# Designing a nanobody against a bacterial HicB family protein

The target, a bacterial HicB family protein or one domain of it, has this sequence: MKQSFTASVWQEEGLFVAQCLEVDIASQGETEEEALVNLKEAMELHFETPIATVLPEIKKFQAEVSVA

The starting binder is a nanobody (VHH) with this sequence: QVQLQESGGGLEQPGGSLRLSCATSGVNFGSYTLGWYRQAPGKQRELVATFLGVRSTKYADFVEGRFTISRDNAKNTVYLQMNGLRPEDTAVYYCHARNFLGPGLPSEHYWGQGTQVTVSS

The site spans a sheet and a helix of the target. The strands present Trp10, Leu15, Val17, Gln19 and the stretch from Ala26 to Gly29, while the helix presents Asn38, Ala42, Leu45 and His46. Acidic target residues are scattered among them: Glu12, Glu13, Asp24, Glu30, Glu34 and Glu41.

The nanobody meets this surface with its three binding loops. CDR1 lies by target Asp24 to Gln28, CDR2 reaches the helix, and CDR3 covers the sheet. Residues are numbered sequentially along each chain, without an antibody numbering scheme.

Every structure and binding outcome here is computed rather than measured. Each design is built on, and compared with, the best one so far, called the reference.

## CDR1 and the target strand

When Gly30→Ile is introduced into the starting nanobody, predicted binding improves. The glycine offers only a backbone hydrogen bond to target Ala26. Isoleucine gives that up and settles against target Ile25, Ala42, Leu45 and His46, while binder Ser31 picks up a bond to the Ala26 backbone. Covering this largely nonpolar patch probably accounts for the gain. This design becomes the reference.

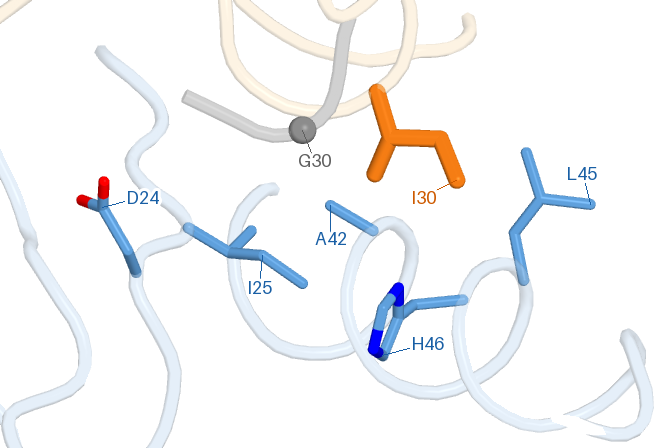
Gly30→Ile, with the old residue in gray, the new one in orange, and target residues including Ile25, Ala42, Leu45 and His46 in blue. In every panel, a dashed line is a polar contact in that particular model; only those that persist from model to model count as bonds in the text.

For binding to the target, Thr33→Ala is predicted to be beneficial. Threonine rests against target Gln28, which alanine only grazes, and binder Asn28 gains a hydrogen bond to the backbone of target Asp24. Less contact can be better, perhaps because a smaller side chain lets the loop seat more comfortably. Ala33 is carried forward.

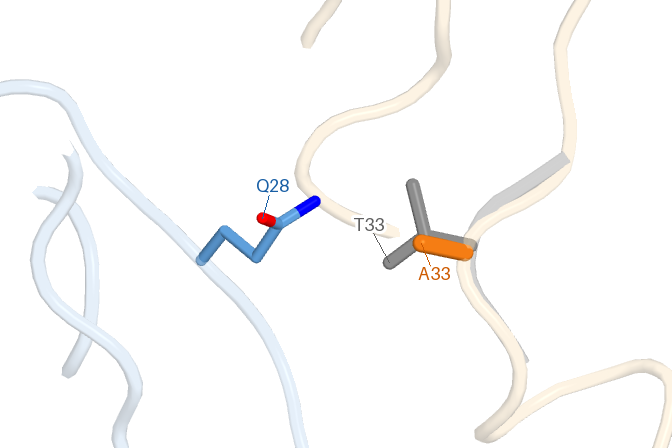
Thr33→Ala beside target Gln28.

All told, the Ser31→Gly design is expected to bind much as the reference does. Serine touches target Ile25 and hydrogen-bonds to the backbone of Ala26. Glycine loses the Ile25 contact but bonds to Ala26 through its own backbone, so the hydroxyl appears dispensable. The reference keeps Ser31.

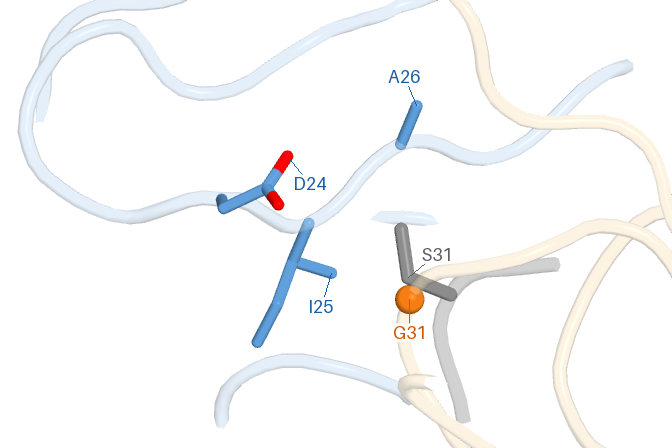
Ser31→Gly with target Asp24, Ile25 and Ala26.

## Around target Trp10, Gln19 and Glu41

Predicted binding strength for the Pro103→Gln design is lower than for the reference. Glutamine preserves the proline's contact with target Trp10 and adds a hydrogen bond to target Ser8, but CDR1 loses its bonds to target Asp24 and Ala26. A new polar contact may be poor compensation for a ring that stiffens CDR3 and fits well against an aromatic face. Pro103 stays.

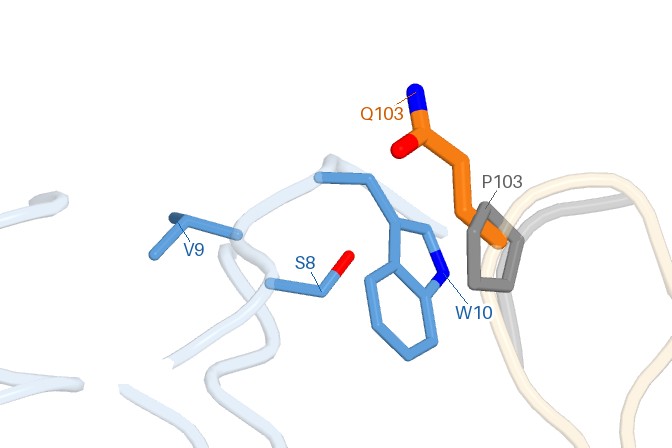
Pro103→Gln with target Ser8, Val9 and Trp10.

In models of the complex, the Arg55→Gln + Leu101→Thr design binds far less favorably than the reference. Arg55 forms a salt bridge with target Glu41, which the neutral glutamine hardly reaches. Residue 101 only brushes target Gln19 in either form, and CDR1 loses contacts with target Asp24 to Ala26. The missing charge pair is the likeliest cause, although the changes are not tested separately. Neither is kept.

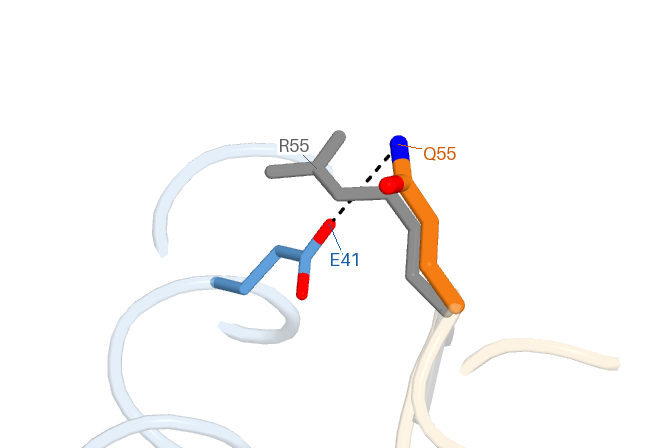
Arg55→Gln opposite target Glu41.

When Tyr32→Trp is introduced into the reference, computed binding is essentially unchanged. Neither ring makes a lasting contact with the target from this CDR1 position, so the larger one seems to have nothing to add in this setting. The reference retains Tyr32.

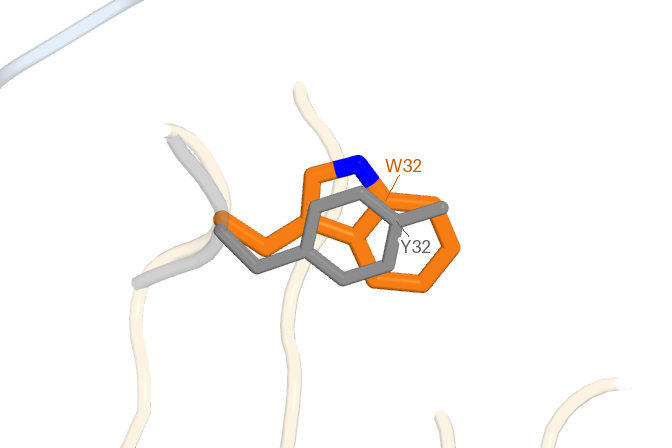
Tyr32→Trp, with no target residue near enough to be drawn.

For predicted binding, Gly102→Arg is detrimental. Both residues sit at the fringe of target Trp10 and Gln19. Binder Leu101 gains a backbone hydrogen bond to Gln19, but CDR1 again loses contacts with target Asp24 to Ala26. The arginine finds no acidic partner, and it may restrict a bend in CDR3 that glycine adopts easily. The change is dropped.

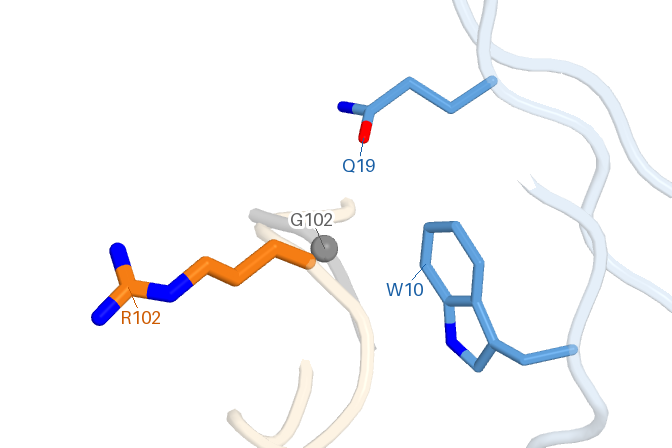
Gly102→Arg near target Trp10 and Gln19.

All told, the Pro103→Gly design is predicted to bind much more weakly. Proline lies against target Trp10, but with glycine the complex cannot be modelled reliably, leaving no new contacts to inspect. Glycine plausibly costs more than glutamine because it removes the packing surface as well as the rigidity. The reference is unchanged.

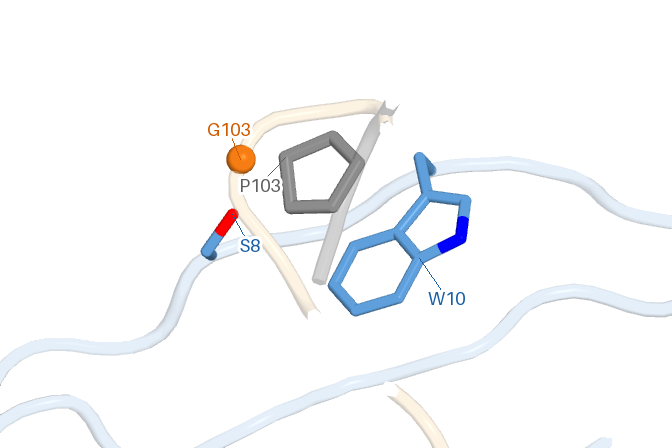
Pro103→Gly with target Ser8 and Trp10.

## Along the target from Asp24 to Gln28

Modelled binding strength for the Leu52→His design is about level with the reference. Both residues lie against target Gln28 and share a backbone-to-backbone hydrogen bond with it, and histidine also touches target Leu15. A backbone bond needs no particular side chain, which may explain why CDR2 tolerates this exchange. Leu52 remains.

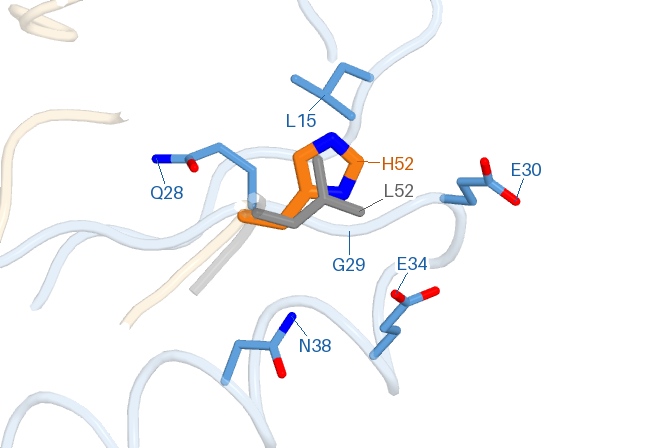
Leu52→His among target Leu15, Gln28, Gly29 and Asn38.

When Ser31→Gly + Tyr32→Trp + Asn99→Arg is introduced, predicted binding improves. Neither Tyr32 nor Asn99 has a steady partner on the target, whereas Trp32 hydrogen-bonds to target Asp24 and Arg99 forms a salt bridge with it. Gly31 maintains the link to the backbone of target Ala26.

The first two changes are each neutral alone, which points toward the new charge pair. However, Arg99 is not tested by itself, and the three may cooperate. All three enter the reference.

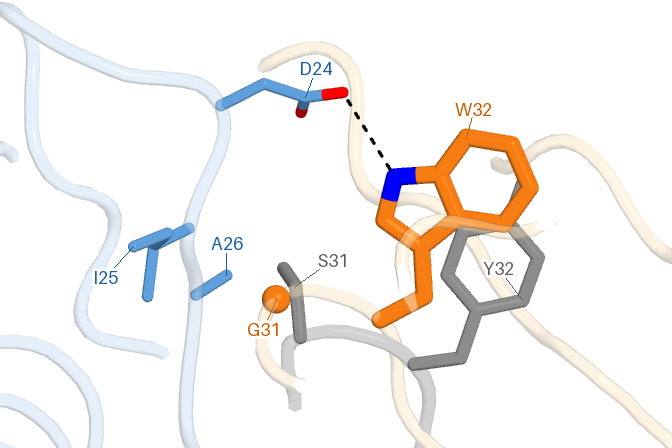
Ser31→Gly + Tyr32→Trp with target Asp24, Ile25 and Ala26.

In models of the complex, the Gly31→Leu + Leu52→Val design binds far less favorably. In the reference, these binder residues bond to the backbones of target Ala26 and Gln28, respectively. The new design has no dependable placement on the target. Bulk at 31 or branching near the backbone at 52 could disturb that pairing, but this design cannot distinguish them. Both changes are discarded.

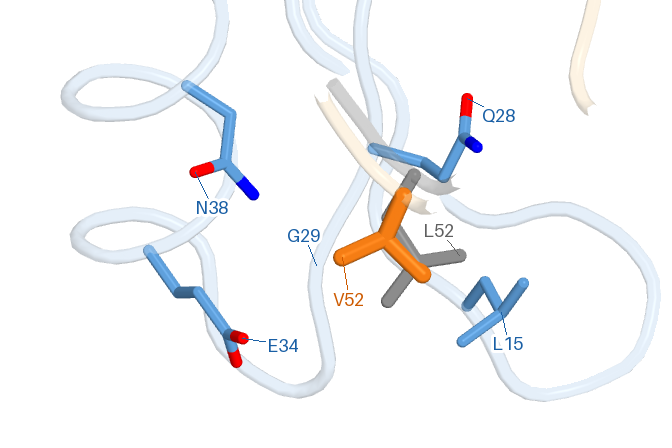
Leu52→Val with target Leu15, Gln28, Gly29 and Asn38.

Computed binding strength for the Phe100→Leu design is lower than for the reference. The CDR3 phenylalanine spreads across target Trp10, Glu12, Val17, Ala26 and Gln28, and its backbone bonds to Gln19. Leucine touches Val17 and Ala26 to Gln28 but loses the rest, and binder Trp32 lets go of target Asp24. The broad aromatic ring seems to cover this sheet better than a smaller aliphatic group does. Phe100 stays.

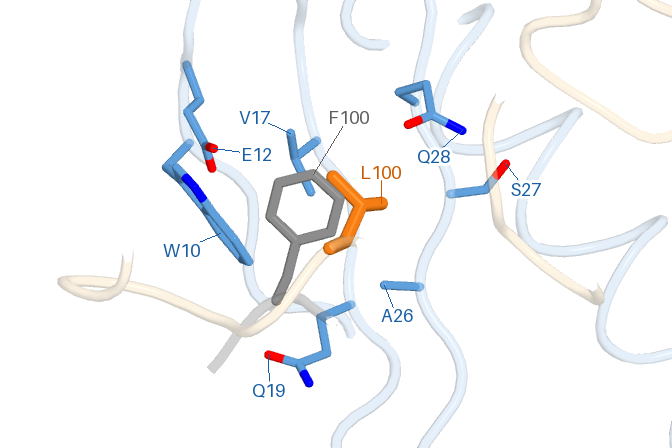
Phe100→Leu with target Trp10, Glu12, Val17, Gln19 and Ala26 to Gln28.

## The target helix and its neighboring strand

All told, the Val54→Glu + Arg98→Leu design is predicted to bind more strongly. Glu54 keeps the valine's contacts with target Glu41 and Leu45 but loses Ala42. Leu98 gives up the arginine's salt bridges to target Glu12 and Glu13 and only skims Glu13 and Leu15.

These local contacts do not explain the gain, especially on an acidic surface. A small reseating may contribute, since the backbone of binder Gly31 now bonds to target Ser27 and Gln28 in place of Ala26, and binder Ala33 closes onto Gln28. Both changes are carried forward, with neither credited alone.

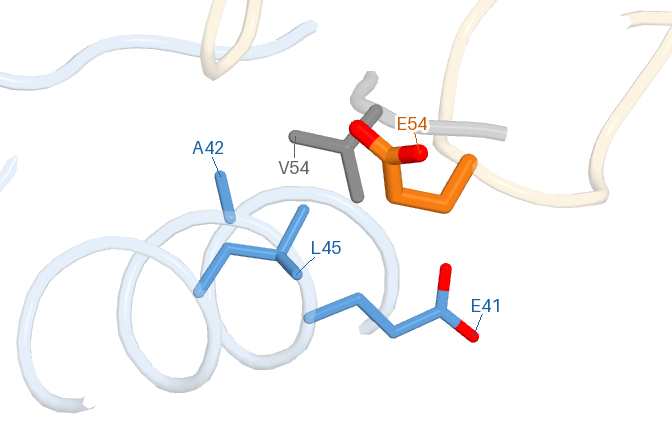
Val54→Glu beside target Glu41, Ala42 and Leu45.

For predicted binding, Gly53→Leu + Leu101→Tyr + Gly102→Tyr is strongly detrimental. In the reference, Gly53 lightly touches target Ser27 and Asn38, the Leu101 backbone bonds to target Gln19, and Gly102 skirts target Trp10, Glu12 and Gln19. No trustworthy arrangement emerges for the new design. Replacing two glycines with large residues may crowd the interface or distort the loops, though the blame cannot be divided. None of the changes is kept.

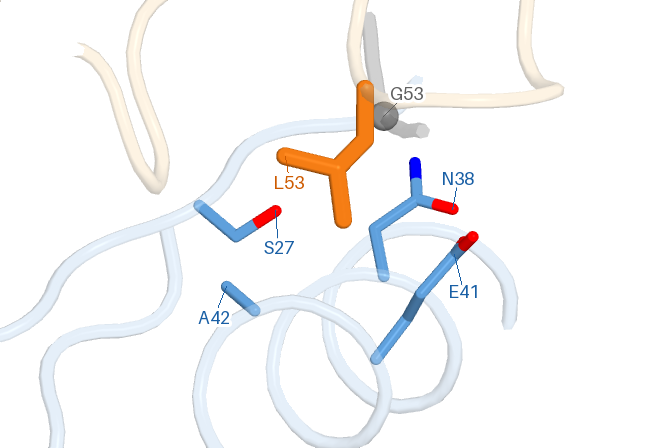
Gly53→Leu with target Ser27, Asn38, Glu41 and Ala42.

In models of the complex, the Ala33→Asn + Gly102→Phe design binds far less favorably than the reference. Asn33 makes only glancing contact with target Leu15 and Gln28, where alanine sits against Gln28, and Phe102 scarcely meets target Trp10. Binder Gly31 and Leu52 also lose backbone hydrogen bonds to the target strand. Either larger residue could be holding the binder away from it, and neither is adopted.

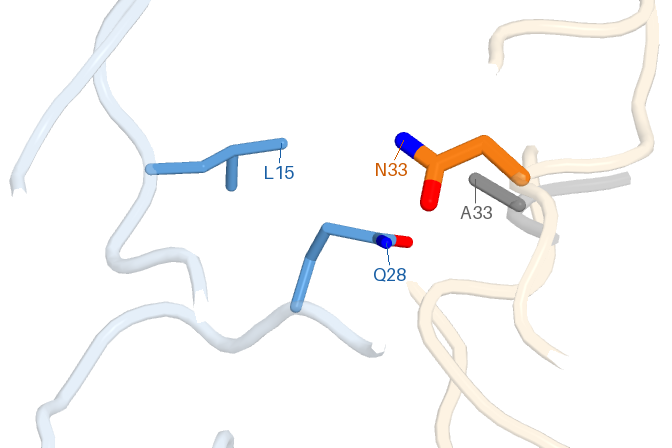
Ala33→Asn with target Leu15 and Gln28.

When Ala33→Arg is introduced, predicted binding is greatly weakened. Alanine fits against target Gln28, whereas the arginine design yields no reliable model of the complex. Given that alanine also outperforms threonine, space at this position appears tight, whatever attraction target Glu12 and Glu13 might offer a positive charge. Ala33 remains.

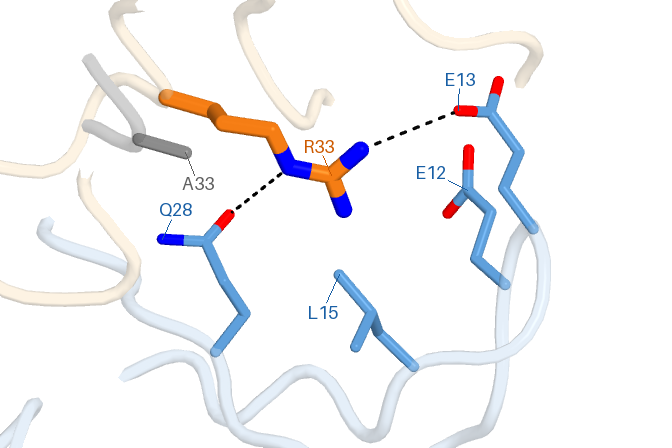
Ala33→Arg with target Glu12, Glu13, Leu15 and Gln28.

For binding to the target, Gly31→Leu alone is predicted to be severely detrimental. The glycine backbone bonds to target Ser27 and Gln28, and with leucine the binder's position becomes uncertain. Such a close approach probably leaves room for glycine or serine but little more. This change could by itself account for the earlier result with Leu52→Val, so the effect of that valine remains unknown. Gly31 stays.

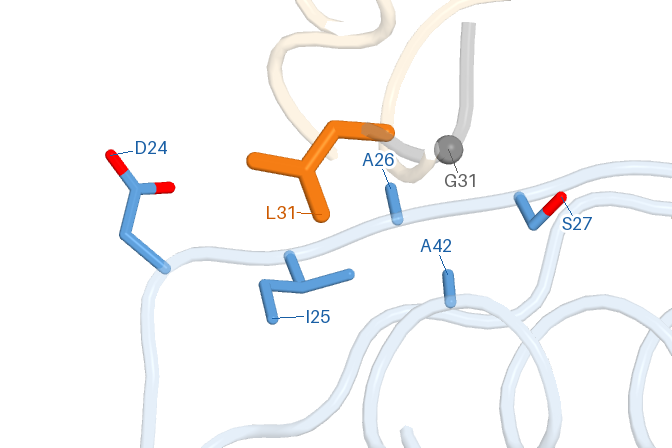
Gly31→Leu laid onto the earlier design's pose, with target Asp24 to Ser27 and Ala42.

All told, the Gly53→Tyr design is expected to bind far more weakly. Glycine only brushes target Ser27 and Asn38, while tyrosine presses against Asn38, Glu41 and Ala42 on the helix. Meanwhile, binder Leu52 loses its backbone bonds to target Ser27 and Asn38, and binder Lys58 loses its salt bridge to target Glu30. The ring seems to act as a wedge, making its own contacts at the expense of the rest of CDR2. It is not retained.

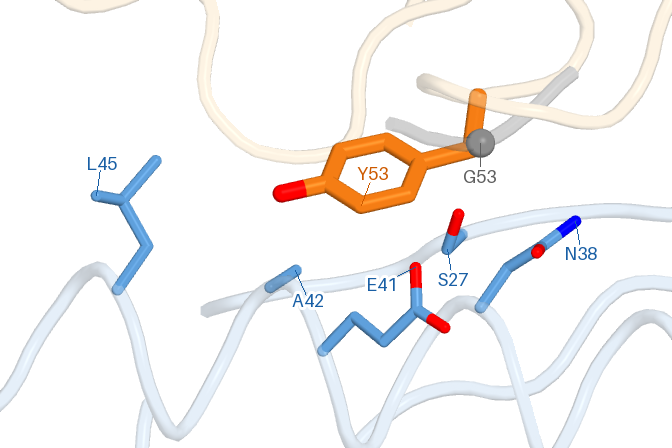
Gly53→Tyr with target Ser27, Asn38, Glu41, Ala42 and Leu45.

Predicted binding strength for the Gly31→Ser + Ser56→His + Lys58→Arg design is far lower than for the reference. Ser31 keeps a bond to target Gln28 but engages Ala26 in place of Ser27. His56 trades the serine's hydrogen bond to target Glu34 for one to Asn38, and Arg58 preserves the salt bridge with target Glu30.

Elsewhere, binder Ile30 comes away from target Ala42 and Leu45, and binder Ala33 from Gln28. That lost packing may explain the decline, though it cannot be traced to any one change. The reference stands.

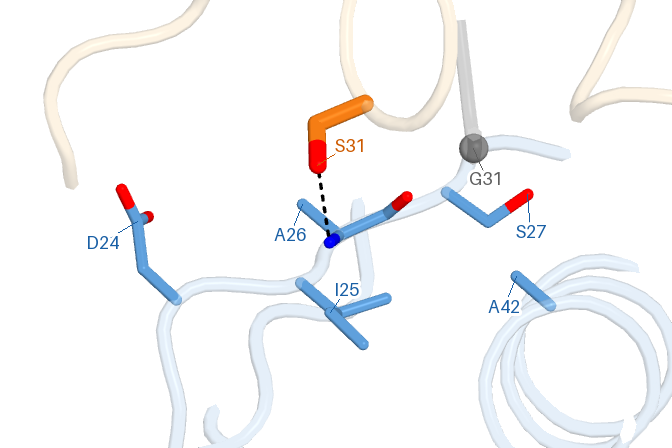
Gly31→Ser with target Asp24 to Ser27 and Ala42.

## The whole interface

The best design overall carries Gly30→Ile + Ser31→Gly + Tyr32→Trp + Thr33→Ala + Val54→Glu + Arg98→Leu + Asn99→Arg. It is predicted to bind far better than the starting nanobody, and its interface is modelled with confidence.

Its sequence is: QVQLQESGGGLEQPGGSLRLSCATSGVNFIGWALGWYRQAPGKQRELVATFLGERSTKYADFVEGRFTISRDNAKNTVYLQMNGLRPEDTAVYYCHALRFLGPGLPSEHYWGQGTQVTVSS

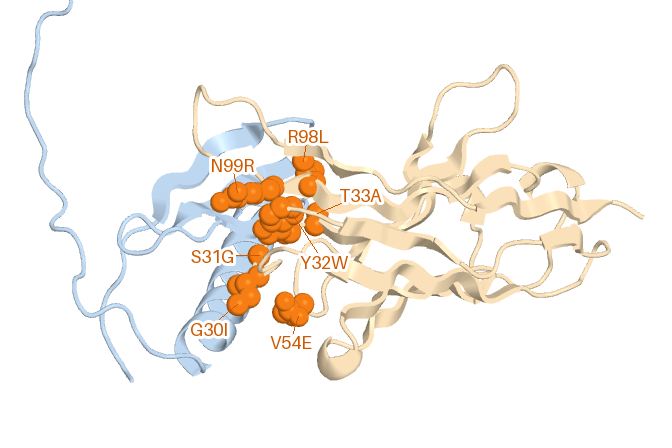
The whole final complex, with the target in pale blue, the binder in pale orange, and side chains that differ from the start as orange spheres.

The predictions favor a binder whose backbone lies close to target Ser27 and Gln28, held by hydrogen bonds from binder positions 31 and 52. Leucine and histidine both serve at 52, while small residues suit the positions nearby: glycine at 31 and 53, and alanine at 33. Nonpolar contacts flank this center, with Ile30 on the target helix, aromatic Phe100 across the sheet, and Pro103 against target Trp10, preceded by glycine at 102.

Around the edge, the favored design pairs binder Arg55, Lys58 and Arg99 with target Glu41, Glu30 and Asp24, respectively, and binder Ser56 hydrogen-bonds to target Glu34. Placement seems to matter more than overall positive charge, since arginine is unfavorable at 33 and 102, and Arg98 can be given up alongside Val54→Glu.

The predictions argue against bulk at binder positions 31, 33, 53 and 102, against replacing the rings at 100 and 103, and against new side-chain contacts that cost the binder its backbone bonds to the target strand.